Fitting a nanobody to a bacterial VOC family protein

How do you cover a surface that is oily in one place and charged right beside it? That is the problem at this site on a bacterial VOC family protein. Methionine, leucine and alanine offer nonpolar surface to bury, while nearby acids and arginines need either water or a polar partner. Our binder is a nanobody, and nothing here is measured: structures and effects alike are computed predictions.

The target sequence is: MPDSICHINIPSRSLTESQDFYGSLFGWSFVPNTDSYLLFNDGEHGLGGGFTTGREPSPQAGPVIFVKVEDLEARLAMVRQLGGKVLTERLHIGAEDTGFGWWASFEDPHGNHVGLFSTNQRRGN

The starting nanobody is: EVQLVESGGGVVQPGGSLRLSCVASRITYKLYLMAWYRQTPGNQRDWLATITYNGRTFYADSVKGRFTVSRDNAKNTVYLQMNSLRPEDTALYYCRDEQRGYWGQGTLVTVSS

Computed backbone of the complex, before any changes:
């Protein structure tokens, strides 16, 4: 078995707020664990992880996770409506001719920096 | 394994209405985050609307006020009510399970006089 990432912890100031935001934004499901830790499932083939009140959110430090989505602009619109903050709108990964895909990023309501990735090119522009 | 099946497409005059349905093949399959997209020939699918399990809704600006997404969890069904249809709404319409990444087969909507 290769060495691989198997779990992600995301800092939270409120487990119920994290559940509402990420559940609405990505459709994640949740399993309570303790008063300070909430497990999440990010899909049938997802990595999985947890939200913890034991760490402070930091928008400027630590690893940044990227969530693969079908439509970057749809998710950024939802981020704004859910009380997050868009940090970076669509940018191409690498040189214009590489074709690796596109990314964007946002700050969740607690200040965590989260990335978005998509292979879908924006229509018409 | 779950299939998503769209229905309710057809031909309608400008200003008309249609209601699309998206049914999951298994009643035990929870529809956590469902969205509607549409596609015209030669283009990528465009996002239209999203609905969460508890009924919260989100819309693209191009359809806000004309389209309404809704759900019936007892029937494992998501709906798209389309009102004030325009010729530019002519497209193949898809539902997508955003949590799992599954697409339906699509249902064609044609708006023409």

Numbering runs sequentially along each chain, with no antibody scheme. The nanobody meets the target with its three loops, CDR1 to CDR3, and with framework residues such as W47, which rests on the target's D71 and A74. A script picks the mutations, which always belong to the nanobody. Each variant is built on and compared with the working design, our best so far.

We begin with T52I/R56S/Q99Y. In CDR2, T52 rests on the target's S24, while R56 forms a salt bridge with D20 and leans on L82. Q99, in CDR3, touches the target's G27 and G43. Here the mutations lower predicted binding sharply. No reliable pose emerges, so there are no new contacts to inspect. Lost charge or added bulk could be responsible.

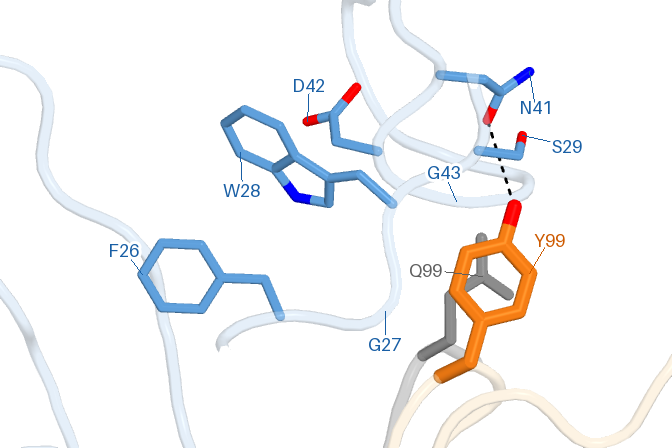
Q99Y near the target's G27 and G43, with the old side chain gray, the new one orange and target residues blue. Throughout, dashed lines are the polar contacts of just the one model drawn; the description keeps to bonds found in a majority of the models.

Next is L33P/R96K. L33, in CDR1, lies against the target's F26 and G27, and R96, in CDR3, pairs with E70 while sitting near the similarly charged R75. Binding-wise, the variant is predicted to be badly impaired, and its placement is uncertain. Lysine keeps the charge, but proline removes a backbone NH and may distort the loop.

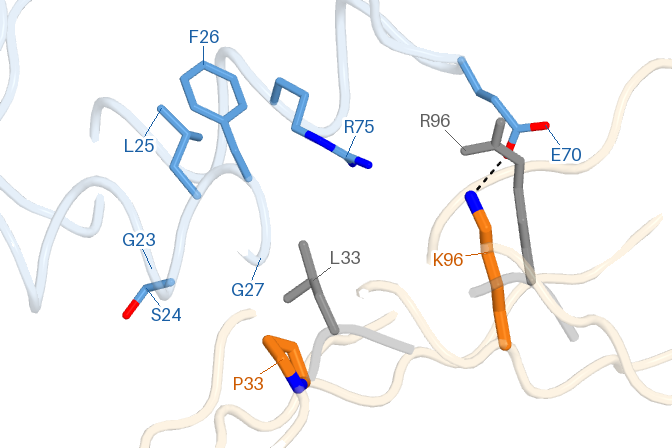
L33P and R96K with the target's F26, G27, E70 and R75.

R56N/R96Y replaces the arginines that pair with the target's D20 and E70. If you make these mutations, predicted binding goes far down. The model settles on no arrangement, perhaps because two salt bridges vanish with nothing to compensate.

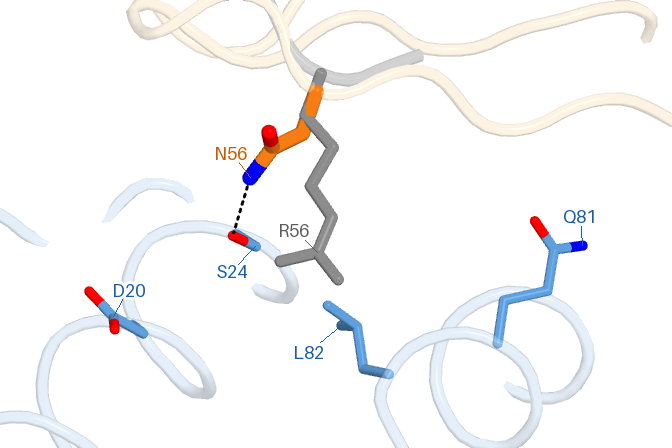
R56N near the target's D20, S24 and L82.

L33V/T50F shortens the leucine on the target's F26 and G27 and enlarges the CDR2 threonine on M78. Here the pair greatly lowers expected binding, leaving no trustworthy pose. Phenylalanine usually suits a methionine neighbour, but there may be no room for a ring.

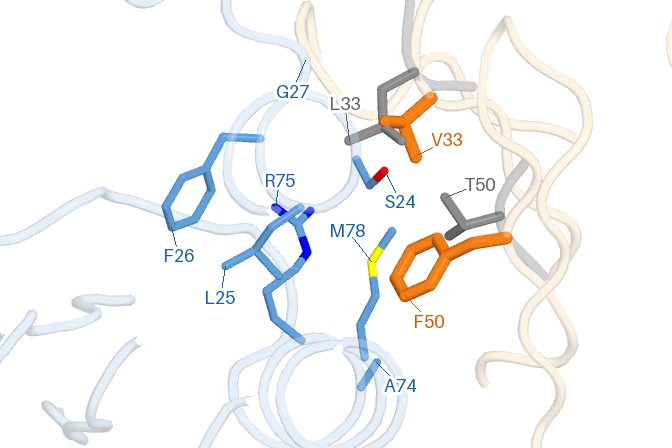
L33V and T50F with the target's F26, G27 and M78.

Now take Y32D/R56Q/F58D. Y32, in CDR1, touches the target's G27 and S29, R56 reaches D20 and L82, and F58, in CDR2, covers M78, Q81 and L82. Binding-wise, the variant is modelled as severely impaired, with no clear docking. One plausible cost is putting aspartate against nonpolar helix surface, where it would shed water for little return.

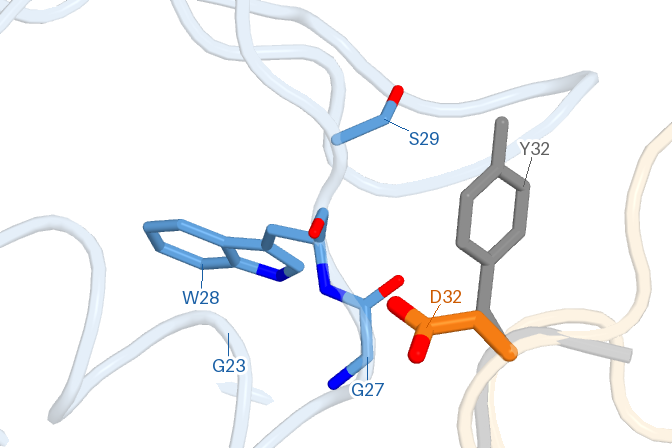
Y32D near the target's G27 and S29, with the variant laid onto the earlier pose.

L33Y/T57N changes the leucine on the target's F26 and G27, plus a CDR2 threonine that only grazes Q81. If you make this pair, computed binding drops steeply and the pose becomes doubtful. Tyrosine might crowd the space that leucine fills, though T57N could contribute too.

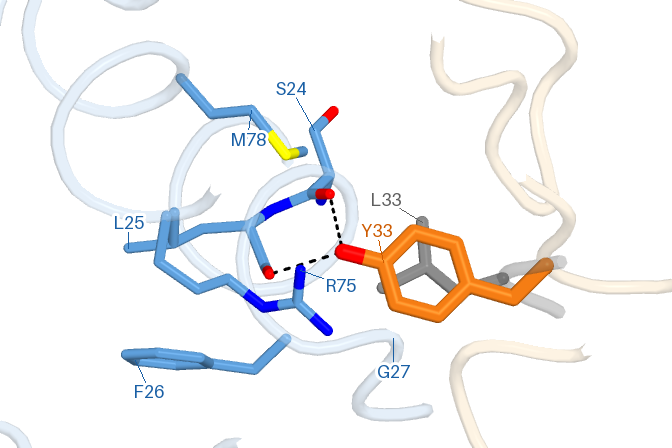
L33Y near the target's F26, G27 and M78.

In Y59V/Y102D, two tyrosines go. Y59, in CDR2, brushes the target's Q81, and Y102, in CDR3, hydrogen bonds to E44. Here the mutations lower predicted binding, plainly but less drastically. Again the complex is poorly defined. An aspartate facing a glutamate could turn an attraction into a repulsion.

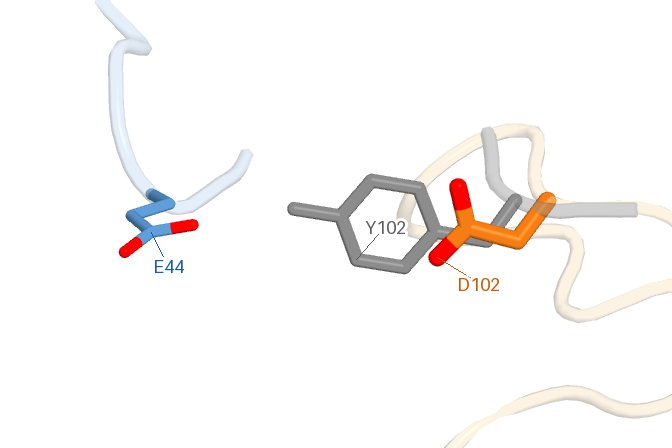
Y102D with the target's E44.

T52Y/R96Y puts tyrosines in place of the threonine on the target's S24 and the arginine paired with E70. Binding-wise, the variant is expected to be heavily impaired. With no dependable structure, we can only suspect that one or both rings fit poorly.

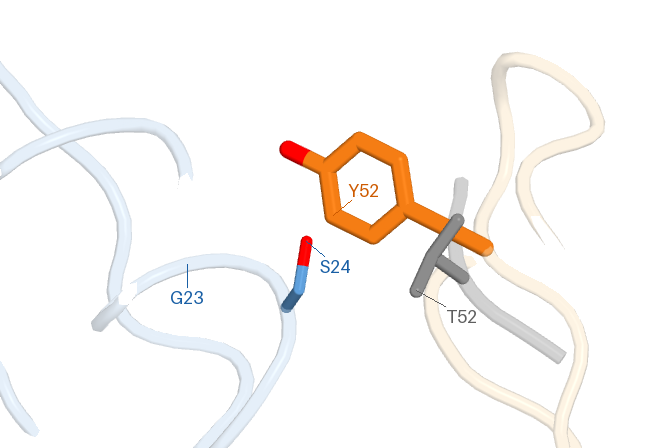
T52Y beside the target's G23 and S24.

T50V/F58V alters two residues that share the target's M78, with F58 also covering Q81 and L82. If you make both, predicted binding falls a long way, and no convincing pose remains. Valine is nonpolar, but it probably cannot cover what the ring does, and at position 50 it also removes a hydroxyl.

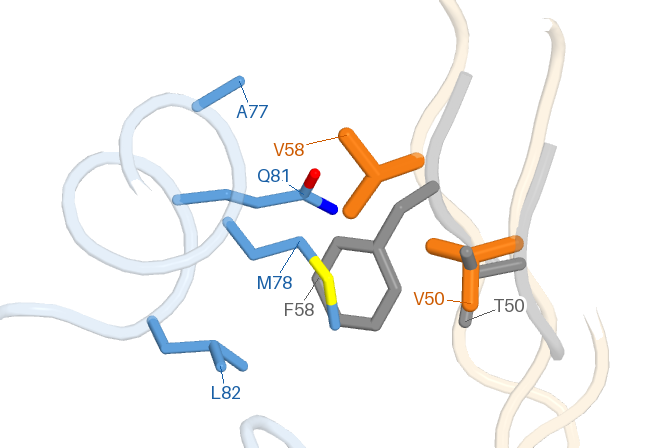
T50V and F58V with the target's A77, M78, Q81 and L82.

F58W/Y59L/E98Y enlarges the ring on the target's M78, Q81 and L82, replaces the tyrosine skimming Q81, and removes the CDR3 glutamate paired with R75. Here the mutations cut modelled binding deeply. The nanobody finds no definite seat, possibly because tryptophan is too large or R75 loses its partner.

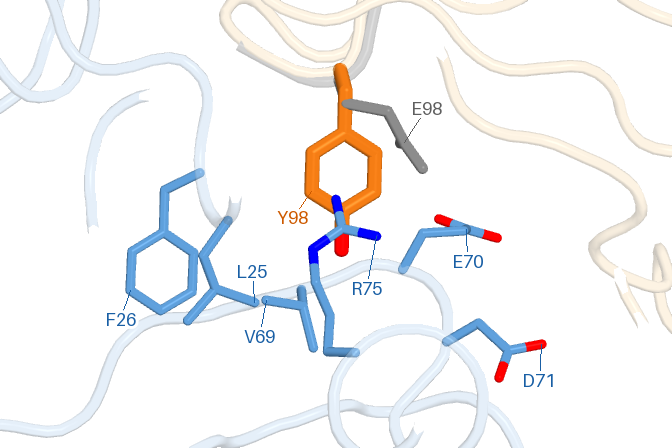
E98Y near the target's D71 and R75, with the variant laid onto the earlier pose.

Then comes Y59F/R96G/Y102W. Y59 lightly touches the target's Q81, R96 pairs with E70 close to R75, and Y102 hydrogen bonds to E44. Binding-wise, the variant is predicted to be greatly improved, and it becomes the working design.

The pose shifts. Neither G96 nor W102 keeps a steady target contact, while the backbone of F59 hydrogen bonds to Q81. In the framework, Y37 leaves the target's E70 to hydrogen bond with D71, and W47 gains A77. There are apparent costs too: the nanobody's L33 leaves F26 and G27, and its E98 lies near the like charge of D71. Perhaps removing the long arginine eases repulsion from R75 and lets the surfaces settle. Tyrosine would also remove that charge, but keeps the bulk. Still, no mutation of the three can take the credit alone.

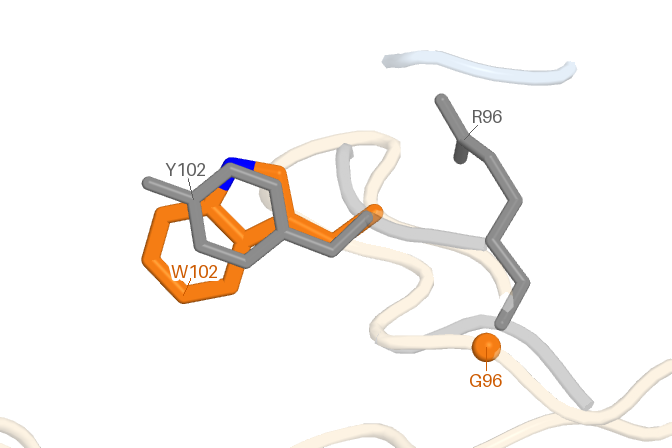
R96G and Y102W, with the old binder laid onto the new pose and no target residue close enough to draw.

On this background we try Y32L/F59L. Y32 now rests on the target's G23 and G27 and hydrogen bonds to the G23 backbone, while F59 holds Q81 through its own backbone. If you make these mutations, predicted binding stays about where it is, and we keep the working design. L32 retains only G27, and L59 preserves the Q81 bond. That bond needs no ring, and the G23 contacts appear dispensable.

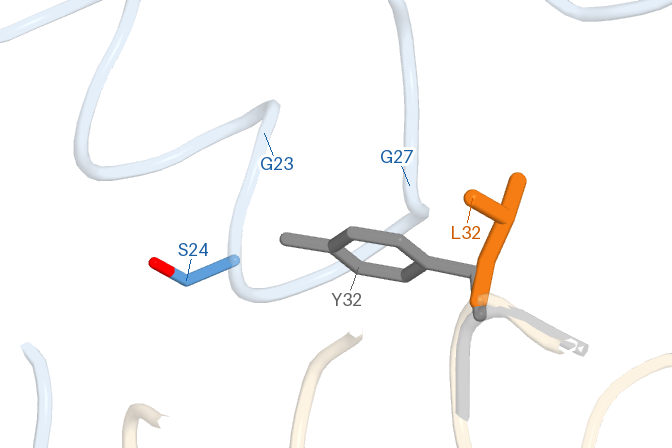
Y32L near the target's G23, S24 and G27.

Consider R56L/G101F. R56 now pairs with the target's D20, hydrogen bonds to S24 and leans on L82, while G101, in CDR3, scarcely reaches E70. Here the mutations strongly lower computed binding. L56 only brushes S24 and L82, and F101 lies against E70 and R123. Leucine seems a poor substitute for a long, charged side chain, and the new ring may obstruct charged groups that prefer water.

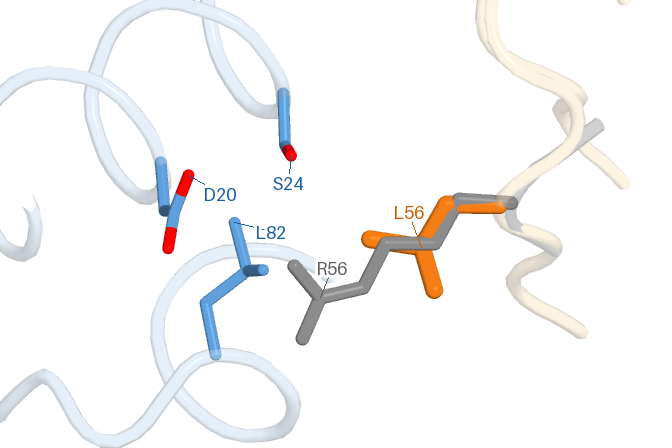
R56L with the target's D20, S24 and L82.

Y32S/F58D removes the ring on the target's G23 and G27 and the ring on M78, Q81 and L82. Binding-wise, the variant is predicted to be seriously impaired, without a credible pose. Since position 32 has already tolerated losing its ring, suspicion falls on the aspartate facing the nonpolar patch.

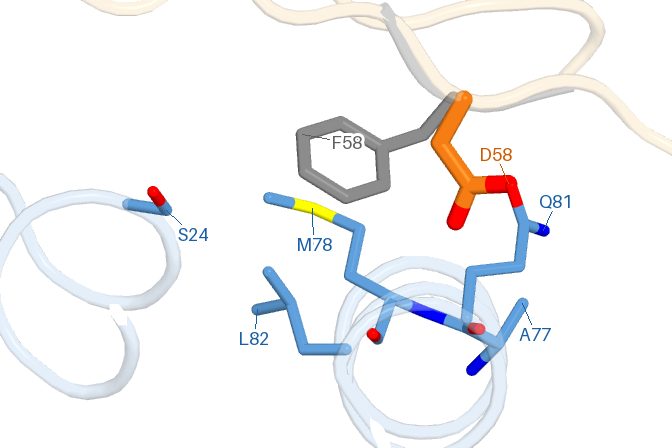
F58D near the target's M78, Q81 and L82, with the variant laid onto the earlier pose.

In L33M/F58N/E98D, both L33 and F58 currently touch the target's M78, with F58 extending to Q81 and L82, and E98 pairs with R75 near D71. If you make all three, expected binding goes down sharply and the docking is unresolved. Asparagine likely covers the patch poorly, and aspartate may fall short of R75.

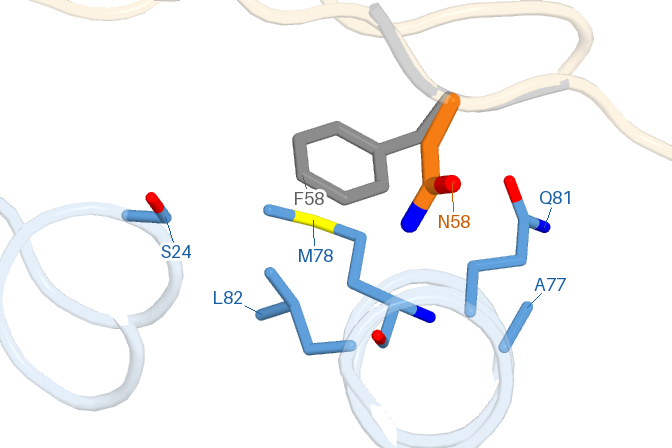
F58N near the target's M78, Q81 and L82, with the variant laid onto the earlier pose.

R56L/F59G/R100F changes the arginine on the target's D20, S24 and L82, the residue whose backbone holds Q81, and a CDR3 arginine just touching E70. Here the mutations lower predicted binding by a wide margin, with no firm pose. Two positive charges disappear, and glycine may loosen the backbone at Q81.

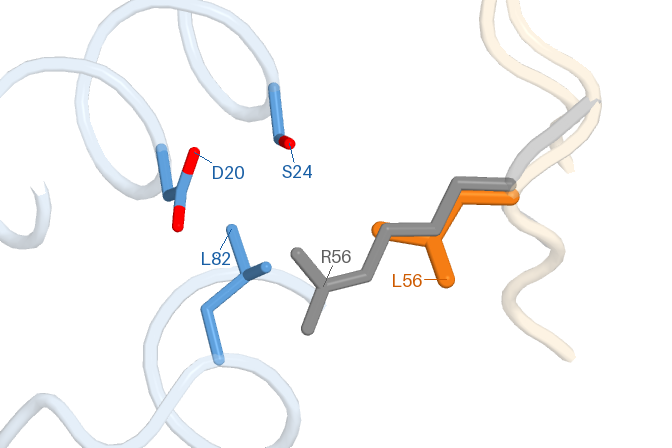
R56L beside the target's D20, S24 and L82.

T50N/G101I replaces the threonine on the target's M78 and the glycine at the edge of E70. Binding-wise, the variant is modelled as badly impaired, and cannot be placed reliably. An amide may suit methionine poorly, and isoleucine may restrict a loop that benefits from glycine's flexibility.

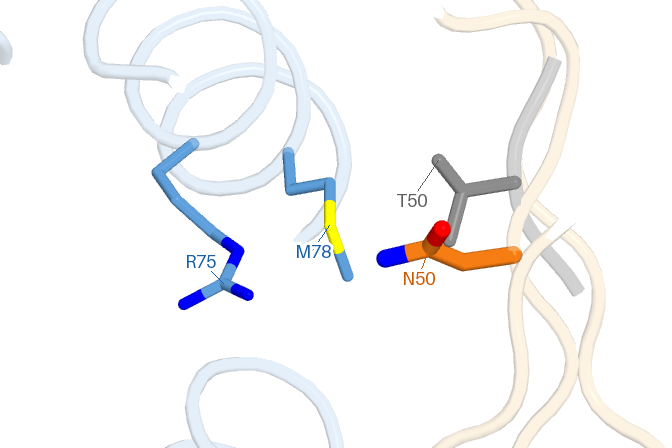
T50N with the target's R75 and M78.

Now Y32S/R56K, which changes the tyrosine on the target's G23 and G27 and the arginine on D20, S24 and L82. If you make this pair, predicted binding clearly goes up, and it becomes the working design.

S32 only grazes G27. K56 keeps L82 but has neither the D20 salt bridge nor the S24 hydrogen bond. Elsewhere, the nanobody's L33 regains the target's F26 and the E98 backbone hydrogen bonds to R75, while its Q44 comes off R123. The mutated residues lose contacts, so their own interactions don't explain the gain; a small resettling might. Y32S also appeared alongside F58D, which strengthens the case against that aspartate.

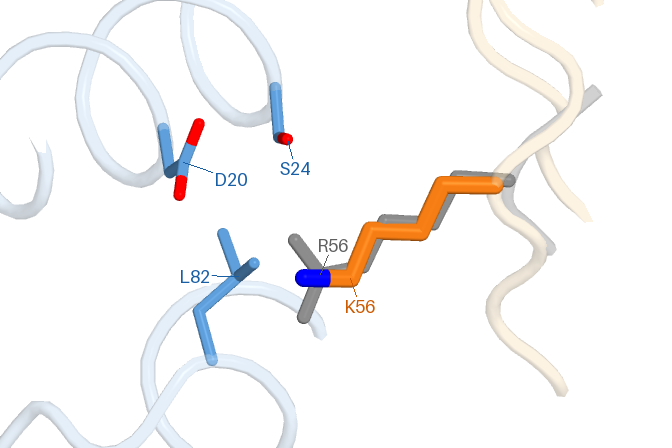
R56K near the target's D20, S24 and L82.

F58M/E98K replaces the ring on the target's M78, Q81 and L82, and reverses the charge that pairs with R75 near D71. Here the mutations greatly lower predicted binding, and no secure pose survives. Lysine would probably repel R75, and flexible methionine may not replace a flat ring.

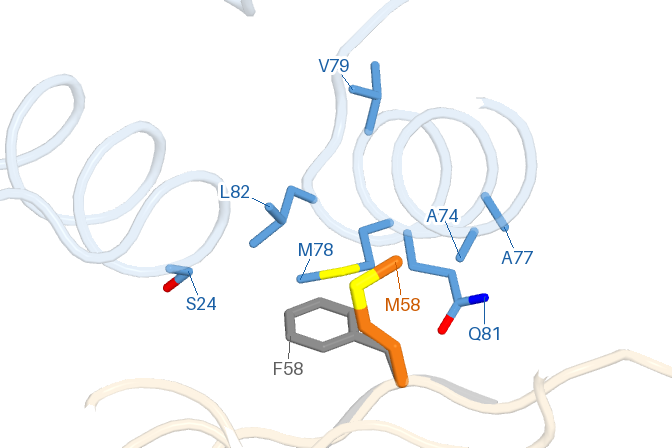
F58M near the target's M78, Q81 and L82, with the variant laid onto the earlier pose.

The best design overall therefore carries Y32S/R56K/Y59F/R96G/Y102W. It is predicted to bind far better than the start, with moderate confidence in the interface.

Its sequence is: EVQLVESGGGVVQPGGSLRLSCVASRITYKLSLMAWYRQTPGNQRDWLATITYNGKTFFADSVKGRFTVSRDNAKNTVYLQMNSLRPEDTALYYCGDEQRGWWGQGTLVTVSS

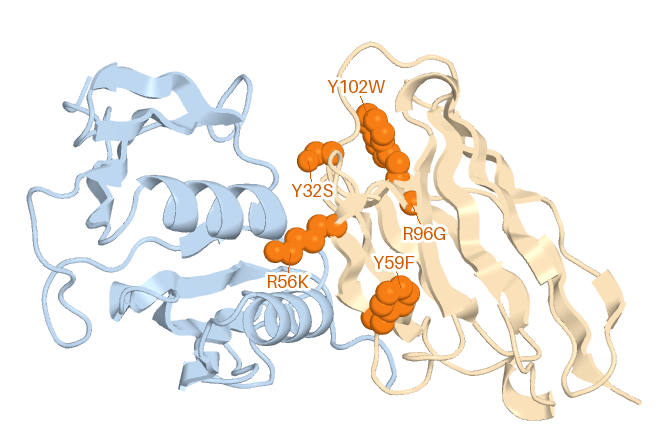
The final complex, with the target pale blue, the nanobody pale orange and side chains that differ from the start as orange spheres.

So what does this target want? Mutations always came in groups, so these are inferences. The predictions favor nonpolar cover on its helix: the nanobody's F58 over M78, Q81 and L82, W47 on A74 and A77, and a compact T50 on M78. They favor L33 against the target's F26, a small T52 at S24, and a long, positive residue at 56, where lysine reaches L82 without needing D20.

Around that core, they favor E98 paired with the target's R75 and Y37 hydrogen bonded to D71 and R123. Backbones matter too. The nanobody's position 59 holds Q81 with either phenylalanine or leucine, its Q99 bonds to the F26 backbone, and its R45 and D46 meet the target's tail at G124 and N125.

The predictions also favor little bulk at 96 and 101, and allow a small residue at 32. They argue against polar or smaller replacements for F58, a neutral residue at 56, and shortening or reversing the acid at 98. And they give no reason to protect every salt bridge, since both gains came as one was given up.